# Tuning a minibinder against the nickel metallochaperone HypA

A glutamate stood out at this site on HypA, the hydrogenase maturation nickel metallochaperone from Lutibacter. It sat on a helix, placing a negative charge beside a strand rich in hydrophobic side chains.

Target sequence (possibly one domain of the protein): MHELSIALGIVKISEDETAKAKAKKVTKIELEIGELSGVELESLNFVWESAIKDSVLEFAEKEINIIKGKGKCIDCDTEFDMKFIYDTCPKCNSNFKGILQGKELRVKALEVI

Starting minibinder, 87 residues: EEKIRIFFFRVPLPDGGEAPAVLTFRLRDDDDDDDDDGDFRSSGGLSYRLRRVGDDDDDDYVVYDVEFFDDNGNVVYRRLIRLRRRQ

All structures were modelled, and the effects on binding were predicted from those models rather than measured.

Initially, the binder's first strand paired with that target strand, with backbone hydrogen bonds from binder Ile4, Ile6 and Phe8 to target Val112, Leu110 and Lys108, respectively. Along the helix, binder Arg41 formed a salt bridge with the glutamate, Glu17, and binder Arg26 hydrogen-bonded to the backbone of target Ala21. Every swap below was in the binder.

## 1. Phe8Leu + Pro20Asn

With Phe8Leu + Pro20Asn, predicted binding went up. Binder Phe8 had rested against target Ile13, Glu17, Val107, Ala109 and Leu110. The smaller leucine kept Glu17, Val107 and the Lys108 backbone bond, and its backbone gained a hydrogen bond to target Arg106. Elsewhere, binder Arg5 came away from target Glu111.

Position 20, in the second strand, had no lasting target contact before or after. Leucine may have let the first strand settle better, but neither swap was tested alone. This design became the running best.

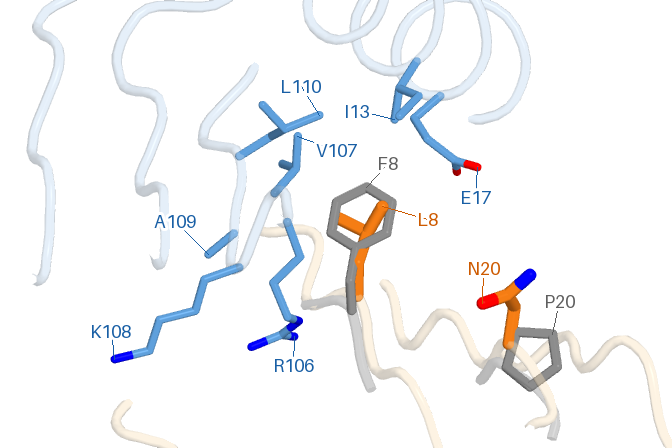
Phe8Leu + Pro20Asn with target Ile13, Glu17 and Arg106 through Leu110, showing old side chains in gray, new ones in orange and target residues in blue. Throughout, dashed lines are the polar contacts of just the one model drawn; the text follows the consensus of the predictions, so the two can differ.

## 2. Phe7Pro + Arg79Leu

Next came Phe7Pro + Arg79Leu, which greatly diminished predicted binding. Binder Phe7 had leaned on target Ala109, and Arg79, in the sixth strand, had formed a salt bridge with target Glu32. Afterwards, the binder could not be placed reliably. Proline lacks a backbone NH and plausibly distorted the pairing strand, though losing the charge may also have mattered.

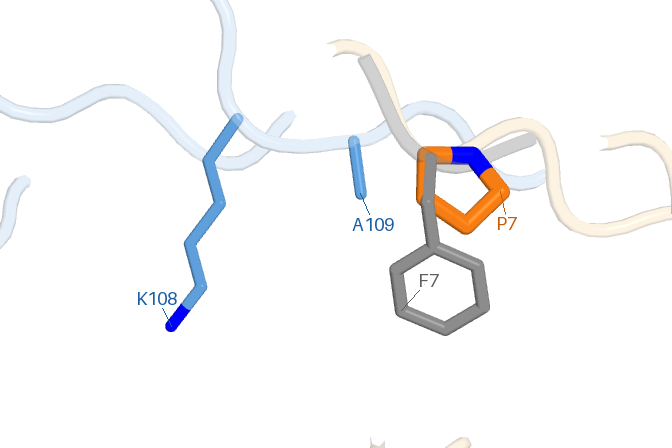
Phe7Pro with target Lys108 and Ala109.

## 3. Arg5Leu

The predicted binding change for Arg5Leu was essentially nil. This first-strand position traded a salt bridge with target Glu30 for packing against target Glu111, perhaps an even exchange. The running best kept arginine.

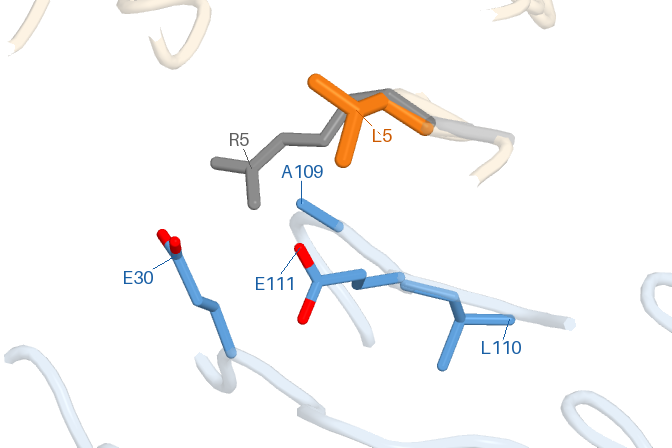
Arg5Leu with target Glu30, Ala109, Leu110 and Glu111.

## 4. Glu2Asp + Leu8Ala

With Glu2Asp + Leu8Ala, modelled binding fell sharply. Binder Glu2, in a loop, had only grazed target Val112 and Ile113, whereas Leu8 had nestled against target Glu17 and Val107. No convincing bound arrangement emerged for the new design. Alanine's lone methyl may have left that space underfilled, although the pair did not isolate it.

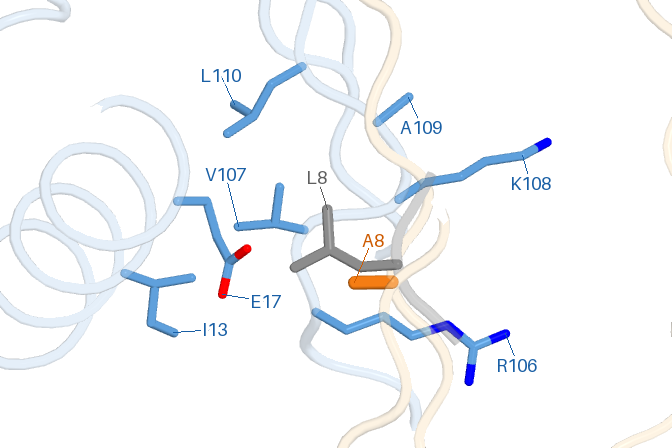
Leu8Ala with target Ile13, Glu17 and Arg106 through Leu110.

## 5. Arg41Phe

This design tested Arg41Phe, and predicted binding was weaker. From the binder's third strand, arginine had paired with target Glu17 and lain against target Lys20 despite their like charges. Phenylalanine held neither contact, and renewed packing between binder Arg5 and target Glu111 did not compensate. The salt bridge apparently outweighed any repulsion from the lysine.

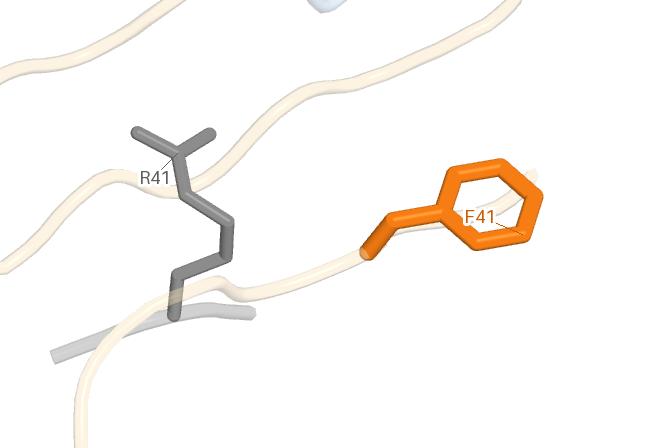
Arg41Phe, with the old binder laid onto the new pose.

## 6. Glu2Thr + Arg26Lys + Arg41Lys

For Glu2Thr + Arg26Lys + Arg41Lys, the computed change in binding was a decrease. Threonine brushed target Val112 and Ile113 as glutamate had. Both lysines preserved the charge, yet position 26 lost its bond to target Ala21, and position 41 lost target Glu17 and Lys20. Arginine's longer reach and forked hydrogen-bonding group may therefore have mattered.

Elsewhere, binder Lys3 and Arg5 gained packing on target Ile113 and Glu111, while binder Arg10 approached the similarly charged target Arg106.

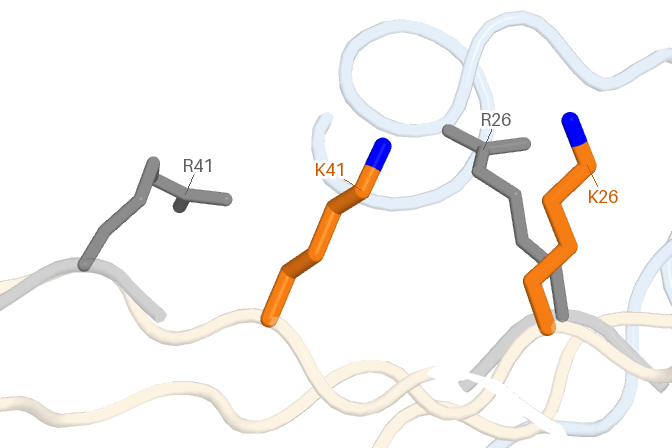
Arg41Lys + Arg26Lys, with the old binder superimposed on the new pose.

## 7. Glu1Leu

With Glu1Leu, predicted binding stayed about level. Either side chain at the binder's tip merely skimmed target Ile113, so the added hydrophobicity probably had little to bury against. The swap was not kept.

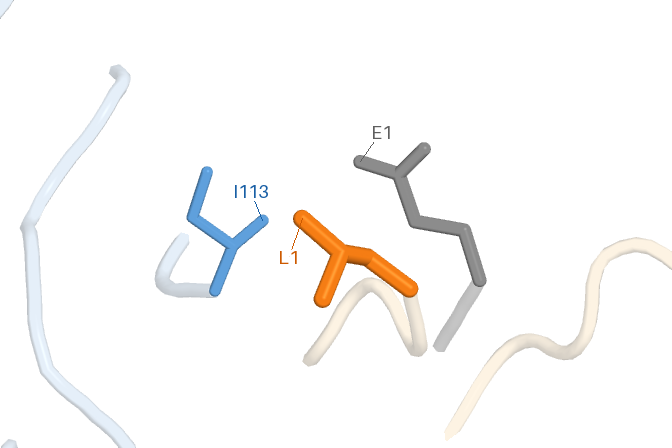
Glu1Leu with target Ile113.

## 8. Asp55Ala

Here the swap was Asp55Ala, and it enhanced predicted binding. Neither residue at this fourth-strand position made a persistent target contact. Binder Arg5 regained packing on target Glu111, but that had also happened in poorer designs, so the contacts did not explain the gain. Ala55 joined the running best.

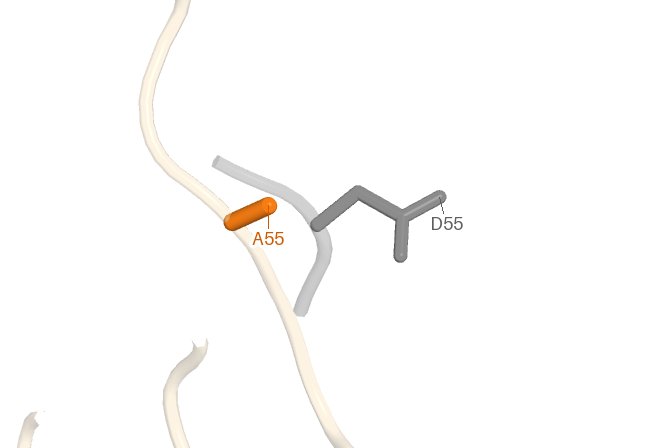
Asp55Ala, with the old binder laid onto the new pose.

## 9. Leu8Trp + Arg41His

The predicted effect of Leu8Trp + Arg41His was a large loss of binding. The complex could no longer be modelled with confidence. Tryptophan may have been too bulky for leucine's place beside target Glu17 and Val107, while the shorter, mostly neutral histidine was unlikely to preserve the salt bridge to Glu17. Either could have been responsible.

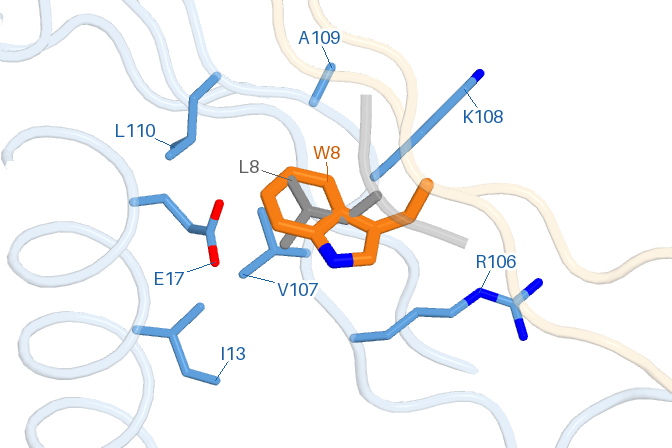
Leu8Trp with target Ile13, Glu17 and Arg106 through Leu110.

## 10. Leu8Ile + Val22Ser + Arg26His

With Leu8Ile + Val22Ser + Arg26His, computed binding dropped steeply. Isoleucine retained leucine's packing and added target Leu110, but lost the hydrogen bond to target Arg106. In the second strand, serine grazed target Glu17 as valine had, and histidine let go of target Ala21.

The salt bridges from binder Arg41 to target Glu17 and from binder Arg84 to target Glu111 also vanished. The damage seemed spread across the polar contacts, with no single swap clearly to blame.

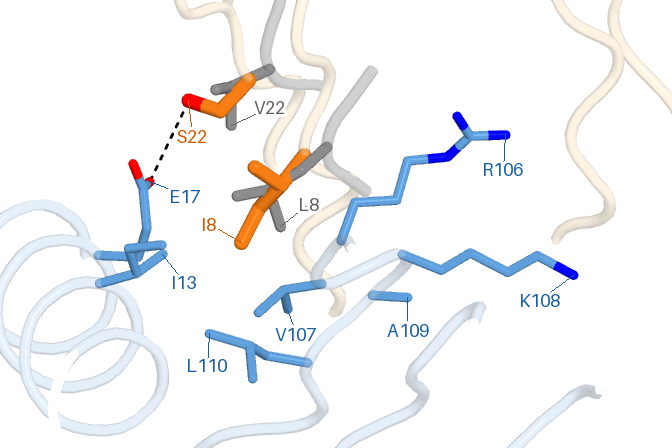
Leu8Ile + Val22Ser with target Ile13, Glu17 and Arg106 through Leu110.

## 11. Glu1Gln + Gly38Val + Ser43Thr

This design combined Glu1Gln + Gly38Val + Ser43Thr, and predicted binding improved. None of these positions engaged the target consistently, before or after, so the contacts offered no explanation. Positions 1 and 43 lay in loops, while 38 shared the third strand with Arg41. Valine suits strands better than glycine and might have steadied this one. All three swaps entered the running best.

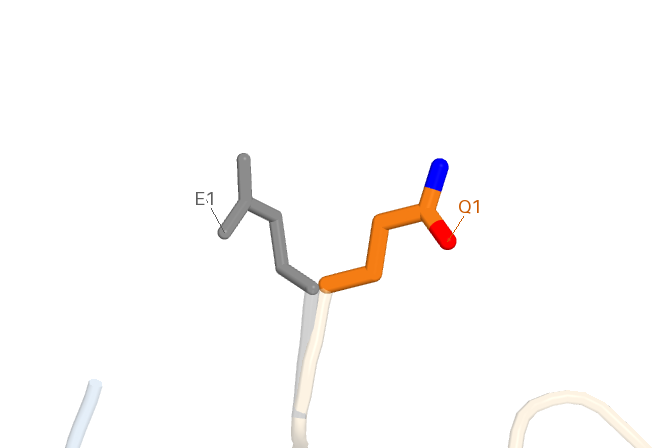
A close-up of Glu1Gln, with no target residue near enough to draw.

## 12. Leu8Phe + Val22Ile + Arg51Glu

For Leu8Phe + Val22Ile + Arg51Glu, the expected change in binding was negligible. Binder Leu8 had by then packed only against target Glu17. Phenylalanine added target Val107 through Leu110 but gave up the Arg106 hydrogen bond. Position 22 still only brushed Glu17, and position 51, in the fourth strand, stayed out of regular contact.

Binder Ile4 gained packing on target Ala21, while binder Arg10 neared the positive Arg106 and binder Arg41 lost its packing on target Lys20. Gains and losses may have cancelled, and the running best stood.

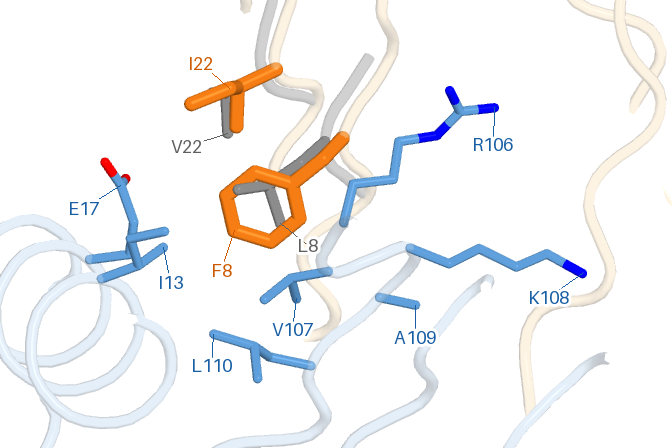
Leu8Phe + Val22Ile with target Ile13, Glu17 and Arg106 through Leu110.

## 13. Phe7Asn + Leu8Gln + Arg41Gln

With Phe7Asn + Leu8Gln + Arg41Gln, predicted binding plunged. The new residues only glanced off target Lys108, Arg106 and Lys20, respectively. Gone were the packing on target Ala109 and Glu17, position 8's backbone bonds, the Glu17 salt bridge and binder Arg26's bond to target Ala21. Together, these neutral amides apparently replaced neither hydrophobic surface nor charge.

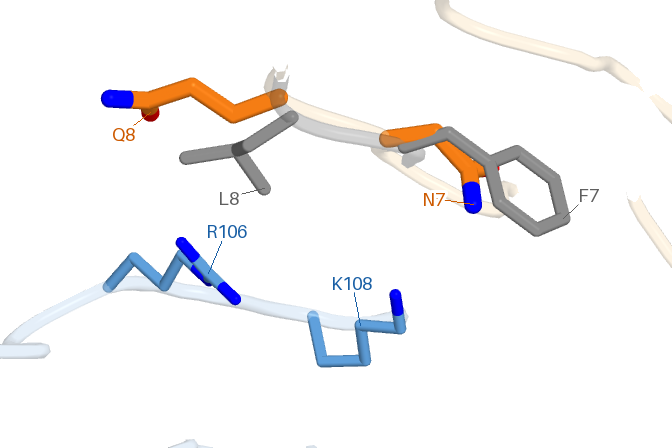
Leu8Gln + Phe7Asn with target Arg106 and Lys108, the old binder laid onto the new pose.

## 14. Arg41Pro

Arg41Pro came next, and it reduced modelled binding. Proline lost both the salt bridge to target Glu17 and the packing on target Lys20. It may also have strained the strand, but the missing arginine was the simpler explanation, since phenylalanine had fared poorly here too.

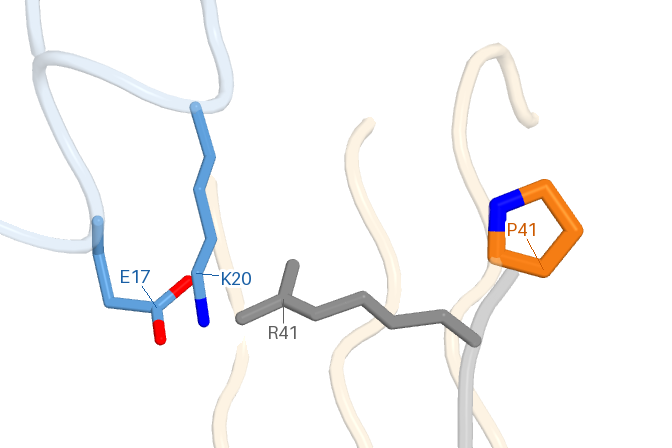
Arg41Pro with target Glu17 and Lys20.

## 15. Phe9Ser + Arg41Lys + Tyr61Leu

The binding prediction for Phe9Ser + Arg41Lys + Tyr61Leu was a decrease. Binder position 9 lost its faint touch on target Arg106, and position 61, in the fifth strand, had no stable contact either way. Lysine again failed to hold target Glu17 or Lys20, suggesting that charge alone was insufficient. Binder Leu8's bond to Arg106 and binder Arg84's salt bridge to target Glu111 disappeared as well.

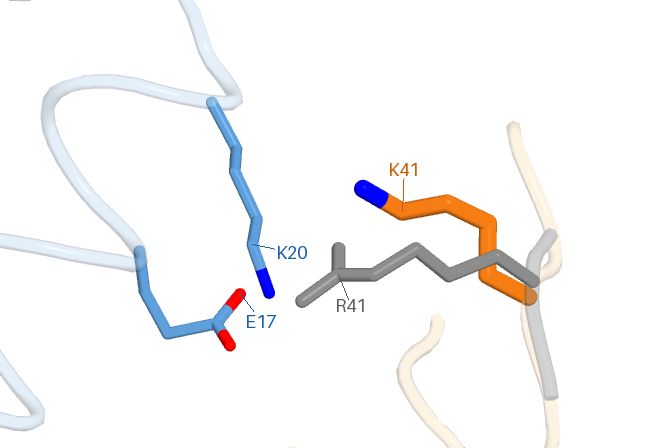
Arg41Lys with target Glu17 and Lys20.

## 16. Arg5His + Val22Asn

With Arg5His + Val22Asn, predicted binding went down. In the running best, binder Arg5 both lay against target Glu111 and formed a salt bridge with it, and histidine kept only the packing. Asparagine turned a light touch on target Glu17 into a hydrogen bond. That bond perhaps failed to repay the lost charge pair, or asparagine may have suited the strand less than valine.

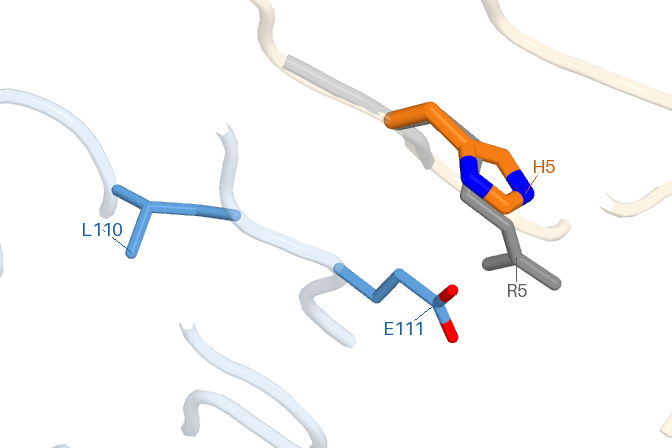
Arg5His with target Leu110 and Glu111.

## The best design and what HypA wants

Design 11 was the overall best, with far better predicted binding than the start and a confidently modelled interface. It carried Glu1Gln + Phe8Leu + Pro20Asn + Gly38Val + Ser43Thr + Asp55Ala.

Final sequence: QEKIRIFLFRVPLPDGGEANAVLTFRLRDDDDDDDDDVDFRSTGGLSYRLRRVGADDDDDYVVYDVEFFDDNGNVVYRRLIRLRRRQ

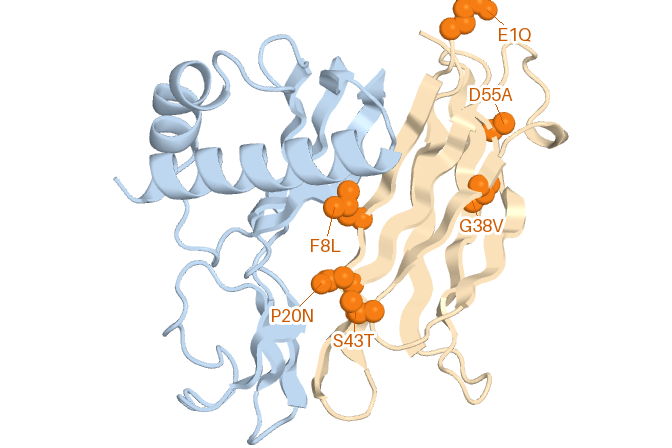
The whole final complex, with the target pale blue, the binder pale orange and side chains that differ from the start as orange spheres.

The predictions favored a hydrophobic binder strand, with Ile4, Ile6 and Leu8 paired through the backbone to target Val112, Leu110 and Lys108, and Phe7 resting on target Ala109. Leucine or phenylalanine appeared workable at position 8. Designs with alanine, tryptophan, isoleucine or glutamine there fared far worse, always alongside other swaps.

Around that strand, the predictions favored binder arginines: Arg41 for target Glu17, Arg26 for the backbone of target Ala21, and Arg5 and Arg84 for target Glu111. The case was clearest for Arg41, whereas position 5 had tolerated leucine in an earlier design. The models argued against replacing Arg41, even with lysine, and against proline or polar amides in the strand's hydrophobic middle. They also rewarded some swaps away from the interface, possibly through better support for the contacting strands.